# Designing a minibinder for a cupin domain

The target was the cupin type-2 domain-containing protein from Candidatus Jidaibacter acanthamoeba.

Target sequence: MMIVKRLENQEFKYEYGCLFRRLMPWEGTAKTSWGSGWVKLAPGEFTTPHNHSMSEIFIIISGQGTMTIGSDYTEVGKGDLIFIDANKTHHIRNTNANELLEVICIWWNN

Starting binder: MTSEERFKAAVEAMLEQLELSDEDKEFVRESMQKLLEVLEGGDDDTAAAAAIVVAADLYEVLSSRSRQ

Co-folded model of the target and the binder:
């Protein structure tokens, strides 16, 4: 059976303060210990601060903002990759007034 | 200091957590390097497509290490 996914905005849903779309693996395809998603943040938006037992990376594909992990804070922008260790509270904020911040996230169980 | 240097360091930190063979680590490095090149020169849609390819490559590697 063929499953086709298109890069259309219709599959983005508002969750955790941002537009979010789950990527590979898609629902109903594979049971894995990892996942991926595409995040879009409008100016001033930020992801809901949280933690989880999974490790994660964020890949900044467009825009700029601030990343907070635990007590650490740094500016990030296009071309940055951020490693988020398991159980660290984290969030990312779009600090630009006029542009989207776009992130690909990939997470996995240890 | 450069975003490229930070990206590569983050890739290495991730690889240390994944308990992969040297061959699988090198495959992931090559996949991430291609993404970095797209991020430096491509538009947002091309960058998103390249990141999806990275996710698929990680899926392959992580799936192959799952043995019970």
């Amino acid at each position: 059976m063929m499953i086709v996914k298109r890069l259309e905005n219709q599959e983005f849903k508002y969750e955790y303060g941002c537009l979010f779309r789950r990527l590979m693996p898609w629902e109903g395809t594979a049971k894995t210990s990892w996942g991926s998603g595409w995040v879009k943040l409008a100016p001033g938006e930020f992801t809901t601060p949280h933690n989880h037992s999974m490790s994660e990376i964020f890949i900044i594909i467009s825009g700029q903002g601030t990343m907070t992990i635990g007590s650490d804070y740094t500016e990030v922008g296009k071309g940055d990759l951020i490693f988020i260790d398991a159980n660290k509270t984290h969030h990312i904020r779009n600090t630009n007034a006029n542009e989207l911040l776009e992130v690909i996230c990939i997470w996995w169980n240890n | 200091m450069t975003s490229e240097e930070r990206f590569k360091a983050a890739v290495e930190a991730m690889l240390e957590q994944l308990e992969l063979s040297d061959e699988d680590k090198e495959f992931v490095r090559e996949s991430m390097q291609k993404l970095l090149e797209v991020l430096e020169g491509g538009d947002d849609d091309t960058a998103a497509a390249a990141a999806i390819v990275v996710a698929a490559d990680l899926y392959e590697v992580l799936s192959s290490r799952s043995r019970q």

All structures here were computed, so every effect on binding is a prediction rather than a measurement.

## Helix 1 and the target's polar edge

In round 1, p.Gln17Asn was predicted to be strongly beneficial. Gln17, in the binder's first helix, had only rested against target Phe83. Asparagine, one methylene shorter, kept that contact and hydrogen-bonded to target Ser55, Asp85 and Asn110, suggesting a better fit to this edge. Elsewhere, binder Ala51 reached target Ile59, and binder Arg65 bonded to the backbone of target Asn109. This variant became the template, the design on which further mutations were made.

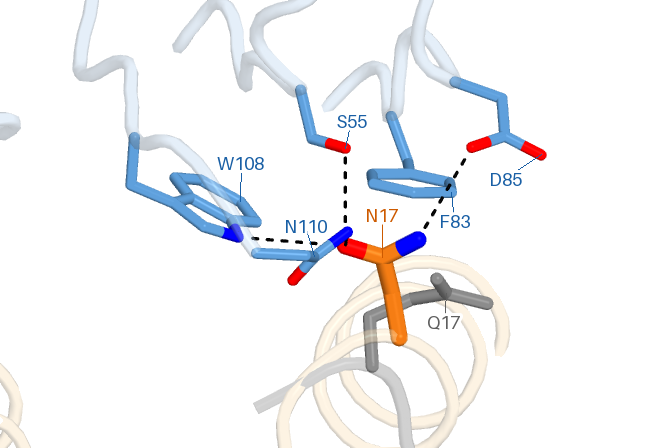
The p.Gln17Asn site with target Ser55, Phe83, Asp85, Trp108 and Asn110, showing the old side chain in gray, the new one in orange and the target in blue. In every panel, a dashed line is a polar contact in that particular model; the description keeps to bonds found in a majority of the models.

## Helix 3 along the target's strands

Round 2, p.Ser3Lys + p.Leu58Thr, scored far below the template. Ser3 in helix 1 had merely grazed target Asp80, whereas Leu58 in helix 3 had packed against target Ile106. The variant could not be placed reliably on the target. Shorter, more polar threonine may have covered Ile106 poorly, but neither mutation was tried alone.

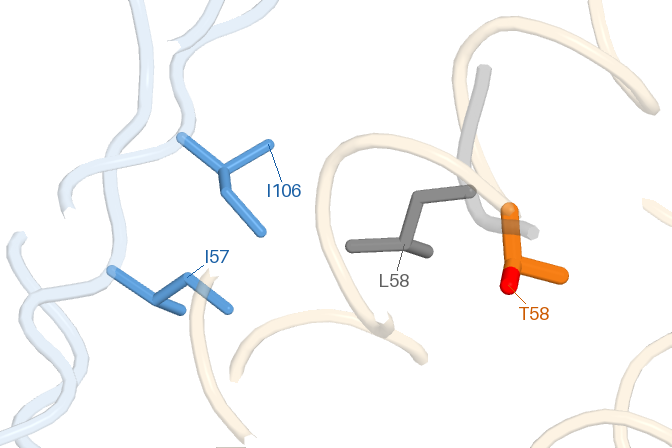
The p.Leu58Thr site near target Ile57 and Ile106, with the variant laid onto the template's pose.

Round 3 introduced p.Ala47Phe, which was predicted to be strongly deleterious. The methyl group of binder Ala47 had sat against target Ile61, and with phenylalanine no convincing complex emerged. A hydrophobic ring suits isoleucine chemically, so lack of room was the likelier problem.

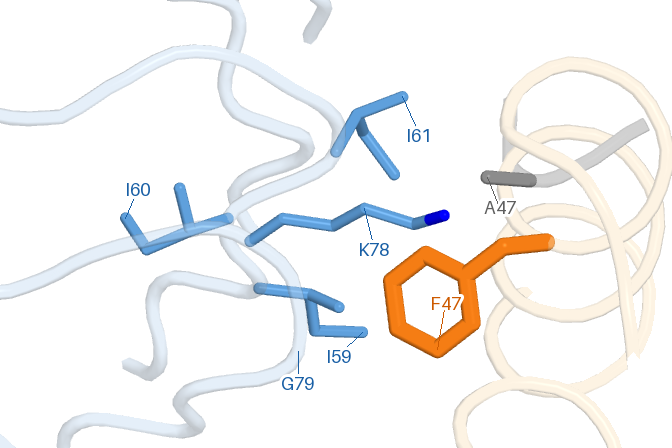
The p.Ala47Phe site with target Ile59, Ile60, Ile61, Lys78 and Gly79.

The pair in round 4, p.Asp44Tyr + p.Ala51Tyr, was predicted to be neutral. Binder Asp44 had hydrogen-bonded to target Ser62 and formed a salt bridge with Lys78, though it also lay near the like-charged target Glu102. Binder Ala51 had touched target Ile59 and Ile104. Neither tyrosine held a stable contact, and the binder adopted another pose, so the tie did not show that the original site could hold these rings. The template was kept.

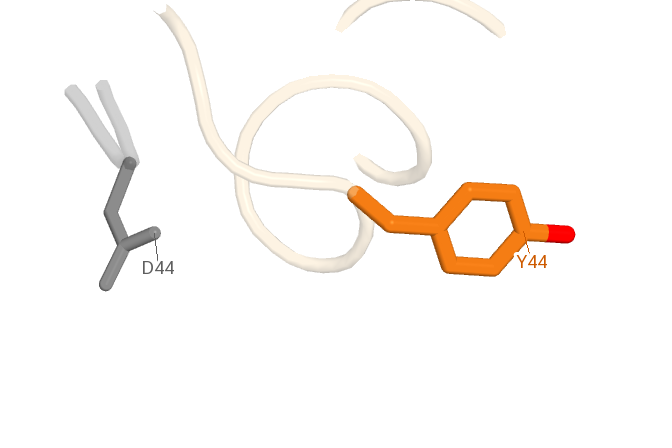
The p.Asp44Tyr site, with the old binder laid onto the new pose and no target residue near enough to draw.

In round 5, p.Ala48Trp + p.Ser66Val scored below the template. Binder Ala48 had lain against target Trp38, but the tryptophan found no lasting partner and the pose changed. Position 66, in the binder's tail, had no consistent contact before or after. Crowding by the large indole was plausible, although the pairing left the cause open.

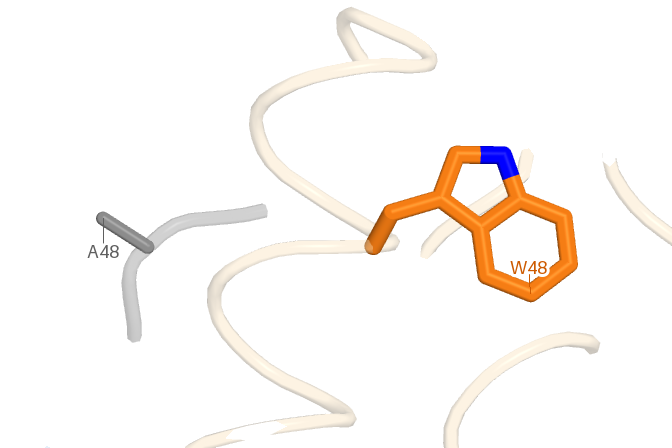
The p.Ala48Trp site, with the old binder laid onto the new pose and no target residue within drawing range.

With p.Ala47Arg, round 6 scored far below the template. The alanine's contact with target Ile61 again gave way to an uncertain placement. Arginine and phenylalanine differ chemically but share bulk, which strengthened the inference that space was tight.

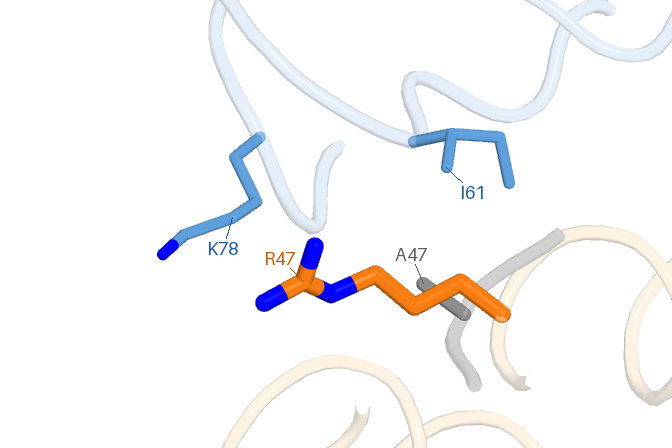
The p.Ala47Arg site beside target Ile61 and Lys78.

Round 7 tested p.Tyr59Glu, and the change was predicted to be neutral. In the template, binder Tyr59 only brushed target Ala30 and Thr32, while the glutamate leaned on target Trp34. The aromatic ring therefore seemed to contribute little. The mutation was not carried forward.

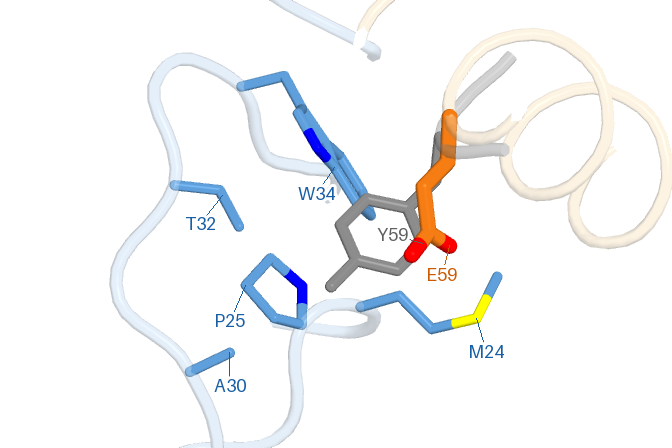
The p.Tyr59Glu site with target Met24, Pro25, Ala30, Thr32 and Trp34.

In round 8, p.Ala55Val + p.Tyr59Gly scored far above the template. Binder Ala55 had touched only target Ile106, whereas valine also reached Met24 and Ser36. Gly59 exchanged the tyrosine's glancing contacts for a faint one with target Trp34. Binder Ser63 and Arg65 gained hydrogen bonds to target Trp34 and Asn110, respectively. Binder Ile52 moved from target Leu23 to Trp38, and binder Arg6 lost its salt bridge to target Asp80.

Valine's extra methyl groups may have filled a mostly nonpolar gap, and removing the tyrosine may have let the helix settle. Their shares could not be separated, and both entered the new template.

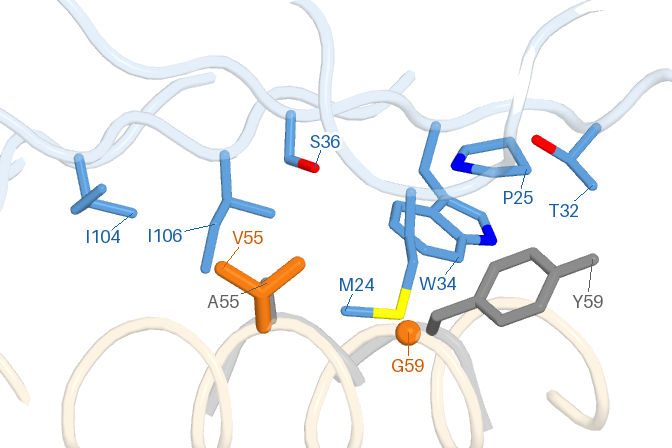
The p.Ala55Val + p.Tyr59Gly sites with target Met24, Thr32, Trp34, Ser36 and Ile106.

## Around the target's isoleucines and Leu81

The mutation in round 9, p.Ala51Asp, was predicted to be strongly deleterious. Binder Ala51 had nestled against target Ile59 and Ile104, and the aspartate variant had no dependable pose. Burying a carboxylate among hydrocarbon side chains strips away its water without supplying a bonding partner, which probably explained the result.

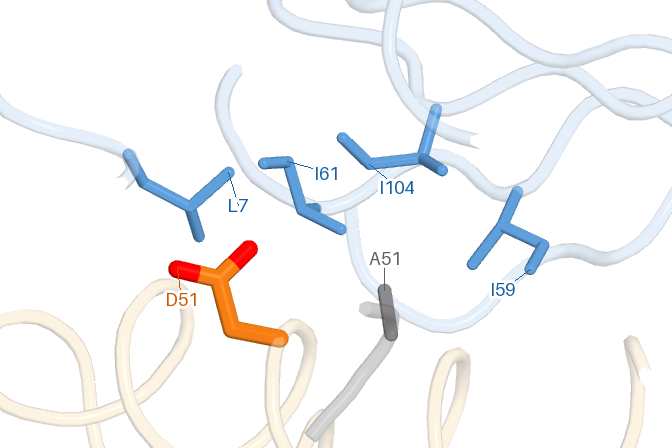
The p.Ala51Asp site near target Leu7, Ile59, Ile61 and Ile104, with the variant laid onto the template's pose.

For round 10, p.Leu39Met scored about level with the template. Leu39, in the binder's second helix, had contacted target Gly79. Flexible, similarly hydrophobic methionine kept that contact and added target Ile59, while the salt bridge from binder Arg6 to target Asp80 returned. The additional contacts brought no clear predicted advantage, and leucine stayed.

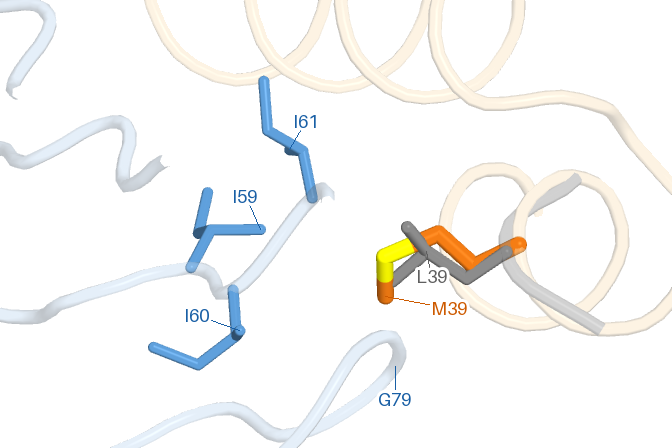
The p.Leu39Met site with target Ile59, Ile60, Ile61 and Gly79.

Round 11 combined p.Ala10Val + p.Asp44Tyr and scored far below the template. The binder took a different pose, losing the packing of Ala10 on target Leu81 and the bonds from Asp44 to target Ser62 and Lys78. Neither replacement engaged the target consistently. Since Tyr44 had also appeared in a neutral pair, the decline could not simply be assigned to it.

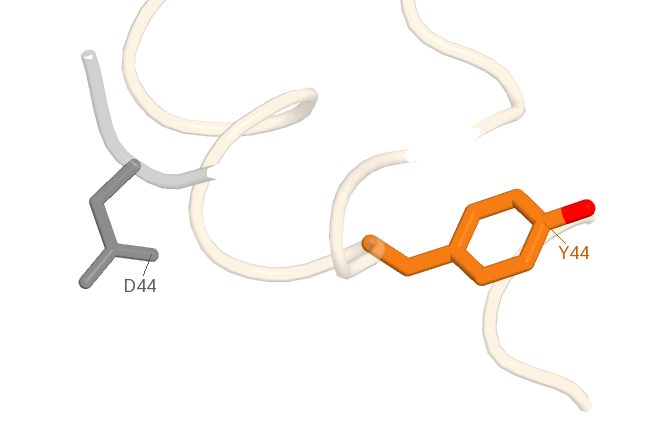
The p.Asp44Tyr site in this pair, with the old binder laid onto the new pose and no target residue close enough to show.

On its own, p.Ala10Tyr in round 12 was predicted to be strongly deleterious. Where binder Ala10 had touched target Leu81, tyrosine spread across Leu81, Ile82 and Phe83. The broader contact did not explain the decline. Both larger residues tried here came with poorer outcomes, so helix 1 may have needed a small side chain to lie close to this strand.

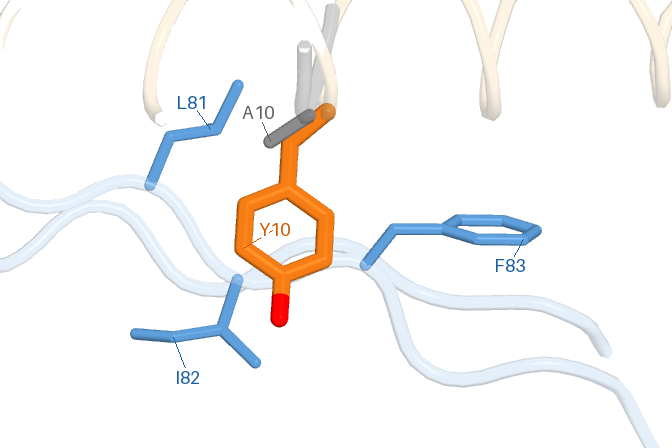
The p.Ala10Tyr site against target Leu81, Ile82 and Phe83.

## The face around target Phe83 and Trp108

Round 13 brought p.Asn17Val, which was predicted to be neutral. Binder Asn17 had by then been hydrogen-bonding to target Ser55, Asp85, Trp108 and Asn110, and valine retained only the packing on Phe83. Binder Met14 also reached target Phe83, while binder Val11 lost target Leu81 and binder Arg65 lost its bond to Asn110.

The hydrogen bonds were thus dispensable in this background. Asparagine and valine are both shorter than glutamine, so compactness may have mattered more than polarity. The template kept Asn17.

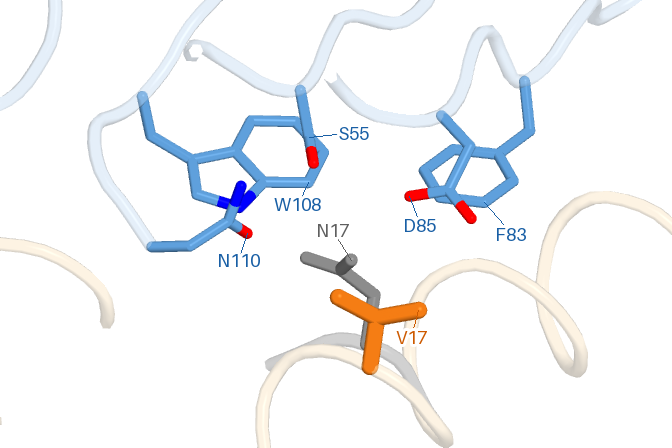
The p.Asn17Val site with target Ser55, Phe83, Asp85, Trp108 and Asn110.

In round 14, p.Ala13Lys + p.Leu18Ala scored far below the template. These helix 1 residues had packed against target Phe83 and Trp108, respectively, and both contacts vanished as the pose shifted. A long, charged lysine may have fitted poorly against one ring, or alanine may have left the other uncovered. The pair could not distinguish these explanations.

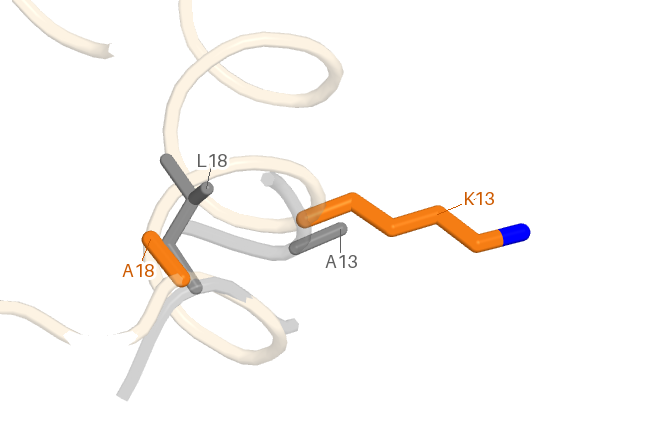
The p.Ala13Lys + p.Leu18Ala sites, with the old binder laid onto the new pose and no target residue near enough to draw.

## Helix 3 and the binder's tail

Round 15, p.Ala48Ser + p.Arg65Lys, was predicted to be strongly deleterious. Serine only skimmed target Trp38, against which binder Ala48 had packed. In the tail, lysine failed to maintain arginine's hydrogen bonds to target Asn110 and the Asn109 backbone, although binder Arg6 regained target Asp80. Serine is more polar than alanine, and lysine keeps arginine's charge but lacks its broad array of hydrogen-bond donors. Either difference could have mattered.

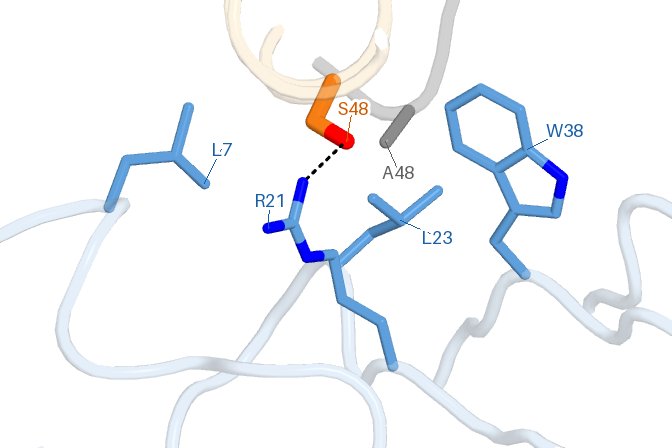
The p.Ala48Ser site with target Leu7, Arg21, Leu23 and Trp38, with the old binder laid onto the new pose.

The combination p.Asp44Ser + p.Ala51Val scored far below the template in round 16. Binder Ser44 kept none of the aspartate's interactions with target Ser62 and Lys78. Binder Val51 added target Ile61 to its contacts with Ile59 and Ile104. Binder Ile52 slid from target Trp38 back to Leu23, and binder Arg6 again paired with target Asp80. The lost polar anchor, a helix nudged by valine, or both could have been responsible.

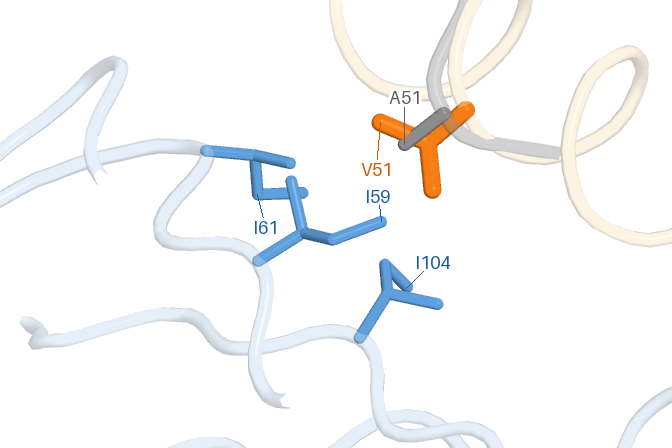
The p.Ala51Val site among target Ile59, Ile61 and Ile104.

In round 17, p.Ala48Val + p.Leu62Tyr was predicted to be strongly deleterious. Binder Val48 still met target Trp38, but Tyr62 touched only target Trp34, whereas the leucine had spanned Trp34 and Trp108. Binder Val11 and Ile52 lost their packing on target Leu81 and Trp38, and binder Asp44 lost its hydrogen bond to target Ser62. These scattered losses suggested that added bulk at one or both sites had unsettled the fit.

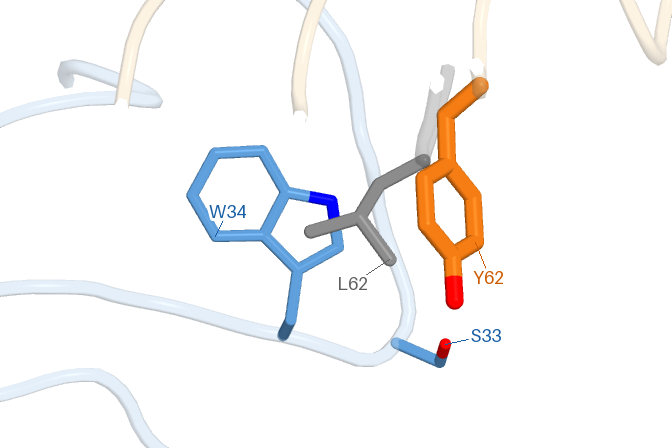
The p.Leu62Tyr site beside target Ser33 and Trp34, with the old binder laid onto the new pose.

## What the predictions favored across the interface

The best design was the template from round 8, carrying p.Gln17Asn + p.Ala55Val + p.Tyr59Gly. It scored far above the starting binder, and its interface was modeled with confidence.

Final binder: MTSEERFKAAVEAMLENLELSDEDKEFVRESMQKLLEVLEGGDDDTAAAAAIVVVADLGEVLSSRSRQ

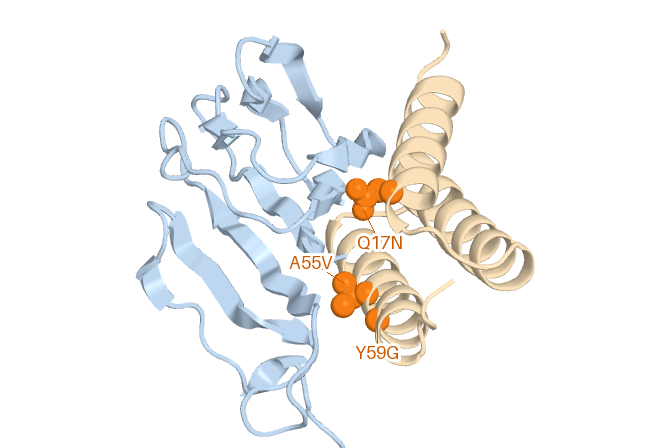
The whole final complex, with the target in pale blue, the binder in pale orange and the side chains that differ from the start as orange spheres.

The predictions favored close, largely hydrophobic packing on the target's strands. In the binder, Phe7, Ala10 and Val11 covered target Leu81, Ala13 met Phe83, and Met14, Leu18 and Leu62 gathered around Trp108. Binder Leu35 and Ala51 covered target Ile59, while Ala48 and Ile52 met Trp38. Binder Val55 and Leu58 lay on target Ile106, with Val55 best accompanied by Gly59.

At the edges, the models preferred a compact residue at binder position 17, either asparagine or valine. They also supported keeping binder Asp44 by target Ser62 and Lys78, and binder Arg65 by target Asn109 and Asn110, though those two were changed only in pairs.

The clearest things to avoid were bulk at binder positions 10 and 47 and a negative charge at 51. Every pair that replaced binder Ala48 also scored lower. Extra contacts alone did not ensure better predicted binding, and small alanines were often the favored residues where the helices approached the target.